The target is a DUF1273 domain-containing protein from Periweissella.

Target sequence: MTRLWVTGYRAYELGIFKKDDPKIKIIKYALKAELIRQFEQGVDWVITGPQLGIEQWTIEVVNELKQDYAVKIAMMAPYLNIEKNWNDEKKGQLAKLKTQVDYYASVSMQEYQNPSQLKGYQKFMVNHTDCALMIYDPEFEGKTKHDYALITNLQISKNYTWQTVSFDDLQEFAIAFGEEQESDKNY

Starting minibinder sequence: VSARERAIRALLLFRGFIEAAAGAIQRPGDHEPLDEDDVRIFIKNIPRGRERAIRALRAYLESIR

Backbone model:
């Protein structure tokens, strides 16, 4: 059993507000490529959070890949009702994803009160995973900066591997995605 | 793909930091509420020389403190 923690940018940090934003297809293409590589190396659980952006898109991609790979997906929320201020469309999407994962739980059994809940969540995620994949570029910070700092410092004292997908990496995936679309179009 | 096409695609992928910040402020129901950390992150990601955008974000930061 090998458990992969996947996290990264929230949708608003990438300027993504609509479900038809063309960046989403590129990000999902990158997630698919990286997740397949991880599954072929023995990952059989993906553990992620409920955040709009990389975390929710990861759930969607893993659900597609289950047709070809024997893998499971867990959504772990840091606290209760994280979606309470989201609009109805976003609340509905989260509710749908909760029904589609193999496991859902909240680490804190309270609504947000203070940063200690986020520290407890990070500790839980590291202790219940074996490696991490982050769609994140440390030169262009986002909220994931806290997870990045934890994981990169952890590697020194624990055998915990991690990988990032930077904006440079996403640019290469965008080129590859575009080439694949042109080839399909010509057939 | 040509080097020109790669450059254009890279610019489009990374063009959006001011747009992302403005969009997030304008659409409070499309994400969790922005906090001071979000606004400081927006400021940090703005390219140097975009001083009007930086000043606007600093003013917004003061308004939510």
């Amino acid at each position: 059993m090998t458990r992969l923690w996947v996290t990264g940018y929230r949708a608003y940090e990438l300027g993504i507000f609509k479900k038809d934003d063309p960046k989403i297809k590129i990000i999902k293409y990158a997630l698919k490529a990286e997740l397949i590589r991880q599954f072929e190396q023995g990952v059989d659980w993906v553990i992620t959070g409920p955040q709009l952006g990389i975390e929710q898109w990861t759930i969607e991609v893993v659900n597609e890949l289950k047709q070809d790979y024997a893998v499971k997906i867990a959504m772990m929320a840091p606290y209760l009702n994280i979606e309470k201020n989201w609009n109805d469309e976003k609340k509905g999407q989260l509710a749908k994803l909760k029904t589609q994962v193999d496991y859902y739980a909240s680490v804190s059994m309270q609504e947000y009160q203070n940063p200690s809940q986020l520290k407890g969540y990070q500790k839980f995620m590291v202790n219940h995973t074996d490696c991490a994949l982050m769609i994140y570029d440390p030169e262009f910070e986002g909220k994931t900066k806290h997870d990045y700092a934890l994981i990169t410092n952890l590697q020194i004292s624990k055998n915990y591997t991690w990988q990032t997908v930077s904006f440079d990496d996403l640019q290469e995936f965008a080129i590859a995605f575009g080439e694949e679309q042109e080839s399909d179009k010509n057939y | 793909v040509s080097a020109r096409e790669r450059a254009i695609r890279a610019l489009l992928l990374f063009r959006g930091f001011i747009e992302a910040a403005a969009g997030a402020i304008q659409r409070p129901g499309d994400h969790e509420p922005l906090d001071e950390d979000d606004v400081r992150i927006f400021i940090k990601n703005i390219p140097r020389g975009r001083e009007r955008a930086i000043r606007a974000l600093r003013a917004y930061l003061e308004s939510i403190r």

Every structure and every effect on binding described here comes from computation rather than experiment.

Say we engineer D30N into the binder: is the prediction a gain, a loss, or no real change in binding? A large gain. This loop residue hydrogen-bonds to the target's N87 as either aspartate or asparagine, so its own contacts do not explain the result. Elsewhere, the binder's L13 leaves target K23 to settle against F140 and F167, which may help. The candidate becomes the best design so far.

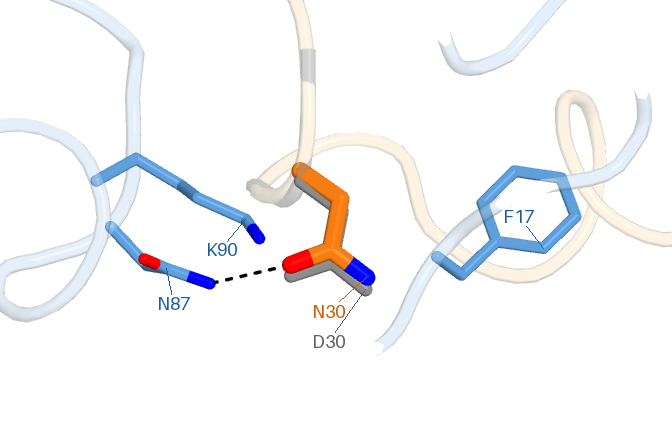
Binder mutation D30N beside target F17, N87 and K90, with the old side chain gray, the new one orange and target residues blue. Only one of the repeated predictions is pictured each time, with dashes for its possible hydrogen bonds; the text goes by what most predictions agree on, which may be fewer bonds.

How does R9N+D37E look for predicted binding? Promising: it improves, and both mutations are kept. In the first helix, N9 stays against target Q171 but gives up arginine's salt bridge to E172. In the second, E37 retains aspartate's bridge to target K145 and adds links to K143 and H146. Glutamate's longer reach plausibly suits this basic patch, though either mutation could be responsible.

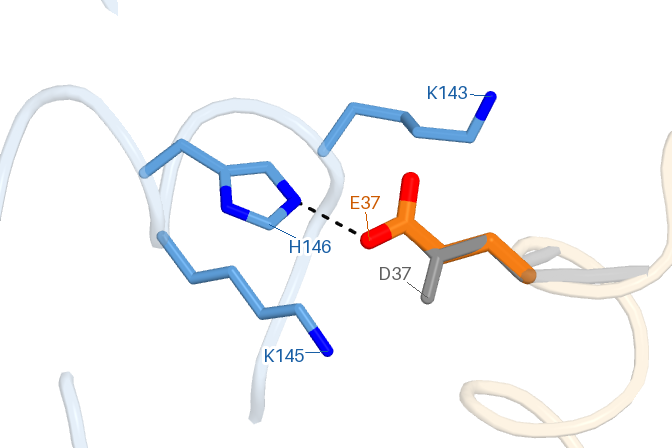
Binder mutation D37E with target K143, K145 and H146.

Is the F17K+G29A candidate predicted to bind the target worse? Yes, far worse, and it is dropped. No reliable bound arrangement emerges. The binder's F17 had rested against target F140 and F167, an oily surface ill suited to lysine, while its loop residue G29 had hydrogen-bonded through the backbone to target N87. Either substitution could be the cause.

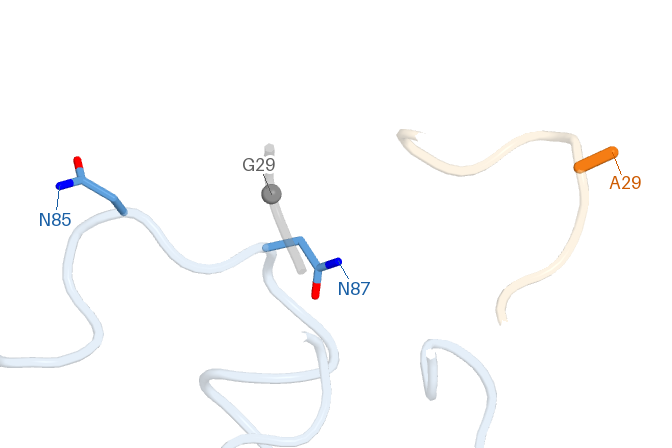
Binder mutation G29A near target N85 and N87, with the candidate laid onto the earlier design's pose.

Does A20D+K44V render the binder less effective in the model? Yes, much less, so neither mutation stays. A20, in the first helix, only grazes the target stretch around E13; aspartate presses against target G15, perhaps bringing unwelcome charge near that glutamate. In the second helix, valine cannot maintain K44's salt bridge to target E141. The two effects cannot be separated here.

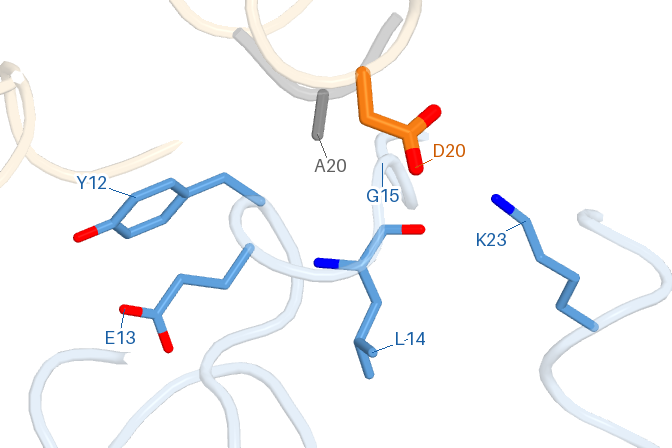
Binder mutation A20D among target Y12, E13, L14, G15 and K23.

Suppose we introduce R52E: should we expect a gain, a loss, or no real change? A predicted loss, and arginine stays. From the binder's second helix, R52 forms salt bridges with target E139 and D168 and lies against F140. Glutamate forfeits the bridges and scarcely reaches the ring, suggesting that this acidic patch prefers a positive partner.

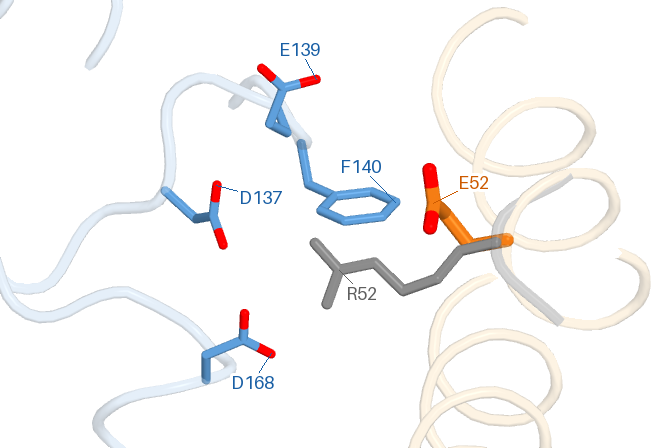
Binder mutation R52E with target D137, E139, F140 and D168.

What is the outlook for N30D+R52K? Unremarkable: predicted binding is about the same, and the best design so far stands. K52 preserves the contacts with target D168 and F140, though not the bridge to E139, so lysine seems a workable substitute. D30 trades the hydrogen bond to target N87 for contact with target F17. Since this undoes an earlier gain at no net cost, asparagine's advantage may depend on context.

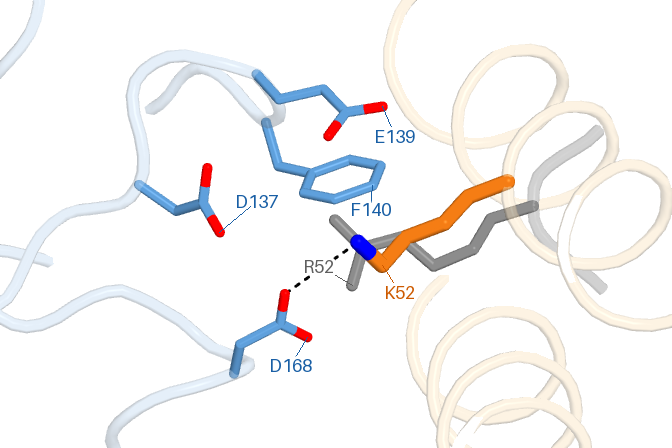
Binder mutation R52K with target D137, E139, F140 and D168.

Is G23Y+E37Q expected to bind worse? Yes, far worse, and it is set aside. Q37 still hydrogen-bonds to target H146 but, being neutral, loses the salt bridges to K143 and K145. Tyrosine, replacing a glycine in the first helix, leans on target F17 while the binder's R27 loses contact with that ring. Lost charge and added bulk are both plausible causes.

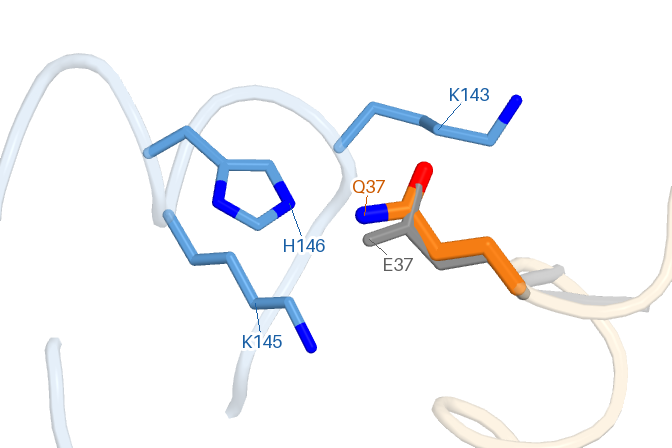
Binder mutation E37Q with target K143, K145 and H146.

Does G29S+R52E make the binder less effective, by prediction? Yes, much less, and it is discarded. E52 again sacrifices arginine's bridges, and sits near the like charge of target E139. S29 still pairs with the backbone of target N87 but loses glycine's other hydrogen bond to it. Because R52E alone costs less, serine probably adds harm, perhaps by restricting a loop that needs glycine's flexibility.

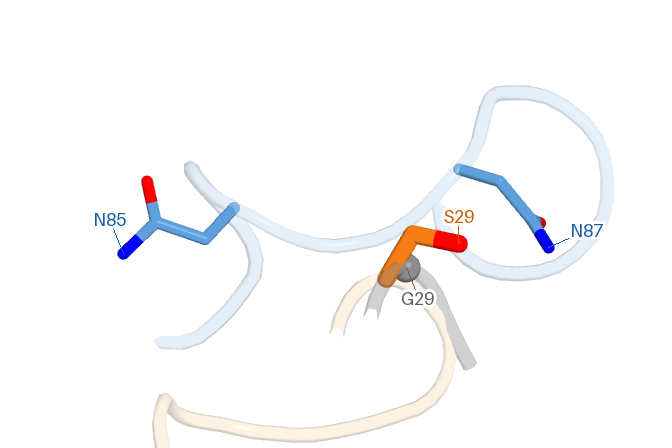
Binder mutation G29S near target N85 and N87.

Say we build in E19V+K44Y: gain, loss, or no real change in computed binding? No real change, so neither is adopted. Position 19, in the first helix, only brushes the target with either side chain. Y44 lies against target E141 without lysine's salt bridge. That bridge therefore looks dispensable, at least when a large side chain maintains the contact.

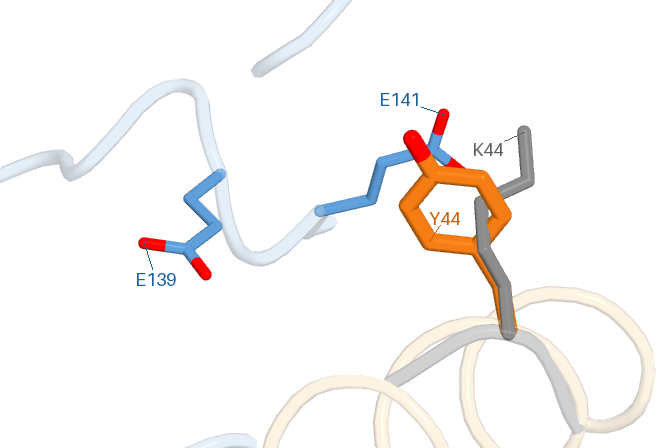
Binder mutation K44Y with target E139 and E141.

How does E37W fare in the prediction? Very poorly: binding deteriorates sharply, and glutamate stays. Tryptophan still rests against target K143 and K145, but the salt bridges and the hydrogen bond to H146 vanish. With position 37 changed alone, this is the most direct evidence yet that bulk cannot replace its polar interactions.

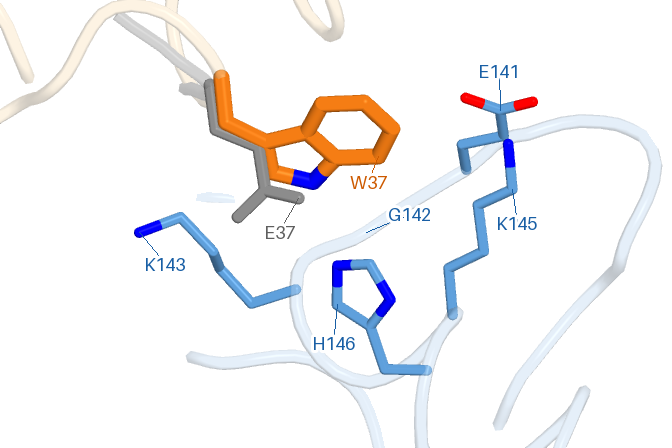
Binder mutation E37W with target E141, G142, K143, K145 and H146.

Will N9R+P33E bind worse, according to the model? Yes, worse, and it is not kept. R9 regains its bridge to target E172 and touches I175. In the loop, E33 hydrogen-bonds to target N85, where proline had simply rested. These new contacts do not explain a loss, but the binder's H31 slips off target Y12, so removing proline may loosen the loop.

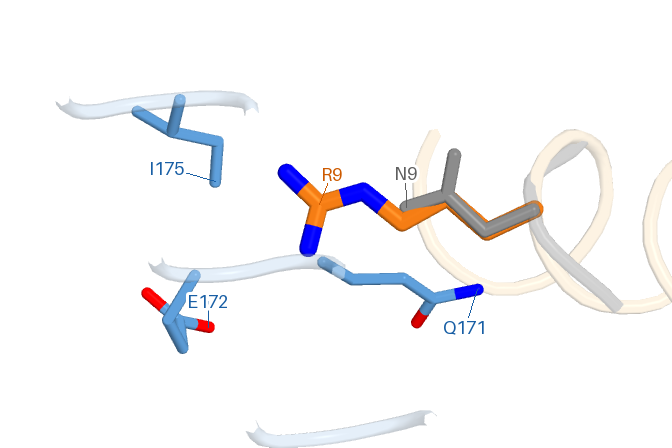
Binder mutation N9R with target Q171, E172 and I175.

Is E37S+R48Q predicted to leave the binder less effective? Yes, far less, and both are rejected. Short, neutral S37 manages only a hydrogen bond to target K143. Also in the second helix, Q48 stays against target F140 but lacks arginine's hydrogen bond to the E139 backbone. The result fits a need for charge at 37, although R48Q may contribute.

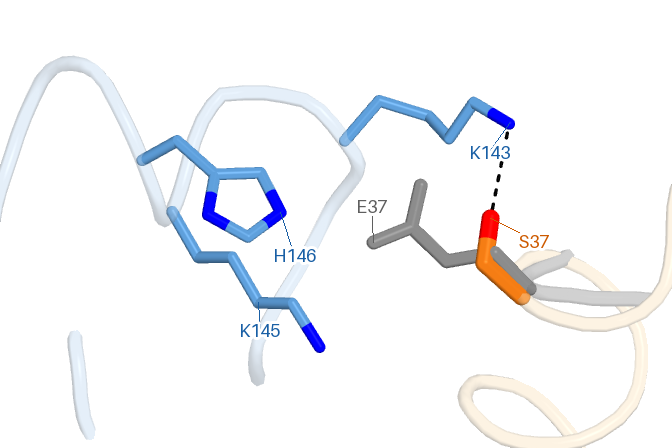
Binder mutation E37S with target K143, K145 and H146.

Suppose we try V1T+E37N: is a gain, a loss, or no real change predicted? A large loss, and the candidate is abandoned. The model finds no dependable placement for it. The binder's terminal V1 had only skimmed target I175, so suspicion falls mainly on asparagine, which has neither the charge nor the reach that E37 offers the target's lysines.

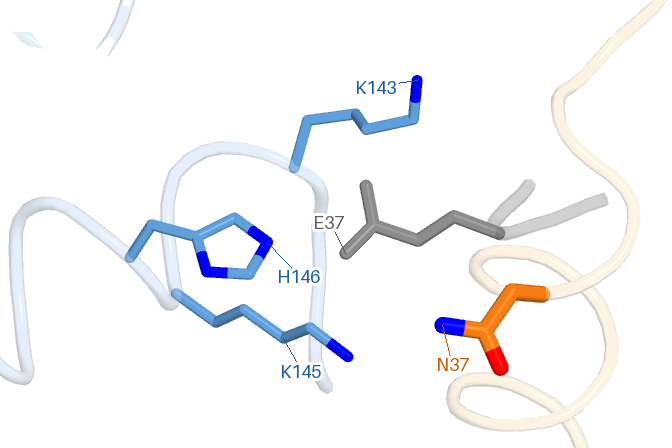
Binder mutation E37N near target K143, K145 and H146, with the candidate laid onto the earlier design's pose.

How does R27H+I43T look for modelled binding? Promising: it improves, making this the best design so far. In the loop, histidine lies against target F17 as arginine did, while position 43 in the second helix has no lasting target contact either way. The binder's N30 now touches target F17 and hydrogen-bonds to its backbone, and A20 meets target E13, although A24 loses its contacts. A resettled loop may be the reason, but neither mutation can be credited alone.

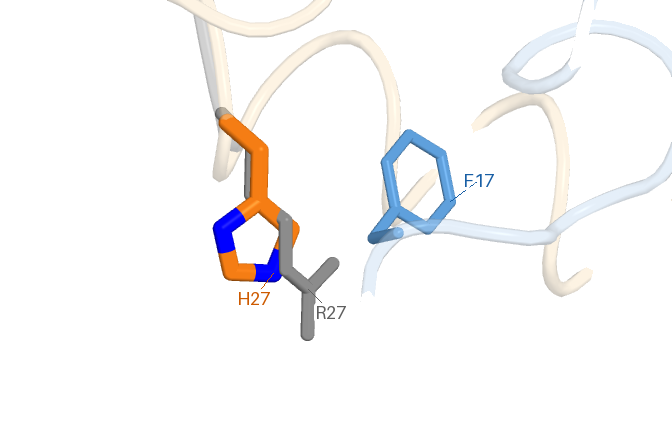
Binder mutation R27H against target F17.

Is P28A+I41E going to bind worse in the prediction? Yes, worse, so it is not carried forward. I41, in the second helix, had nestled against target G142 and K143; glutamate gains a bridge to K145 but approaches the like charge of target E13. Replacing P28, which hardly touches the target, may alter the loop, since the binder's G29 and N30 lose hydrogen bonds to the backbone of target N87 and F17, respectively.

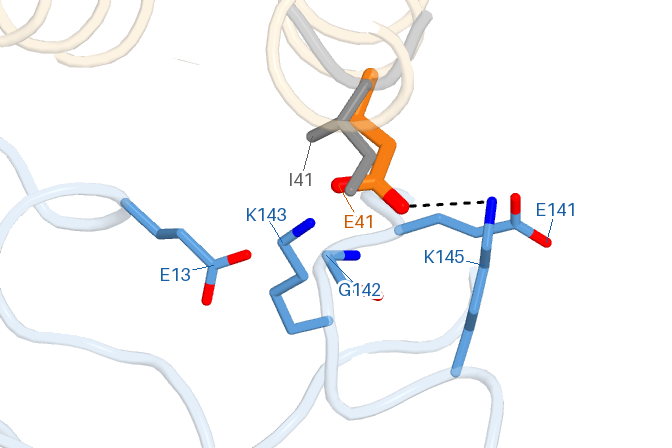
Binder mutation I41E with target E13, E141, G142, K143 and K145.

The best design overall carries R9N+R27H+D30N+D37E+I43T. It is predicted to bind far better than the starting design, with a confidently modelled interface.

Final sequence: VSARERAINALLLFRGFIEAAAGAIQHPGNHEPLDEEDVRIFTKNIPRGRERAIRALRAYLESIR

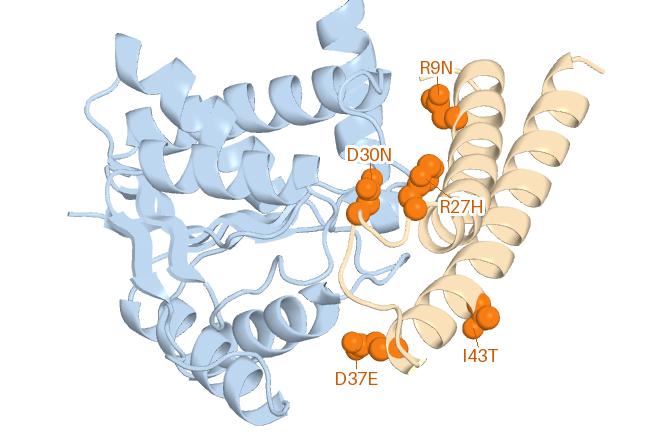
The whole final complex, with the target pale blue, the binder pale orange and side chains that differ from the start as orange spheres.

The predictions favor a binder that matches the target's charged patches. Binder position 37 does best with glutamate facing target K143, K145 and H146, with binder D35 and D38 also bridging to K143; every candidate with a neutral residue at 37 fares far worse. Position 52 wants a positive side chain for target E139 and D168, and glutamate there is disfavored. Position 44 appears more forgiving.

Around these anchors, the modelled interface relies on hydrophobic binder residues: L13 and F17 against target F140 and F167, L34 and F42 against target Y12, and I41 against target G142 and K143. In the loop, the predictions favor G29 and N30 beside target N87, with H27 against target F17. They also caution against replacing the binder's F17 with lysine, removing its loop prolines, or placing acids near target E13 at positions 20 and 41, although each of these warnings rests on paired mutations.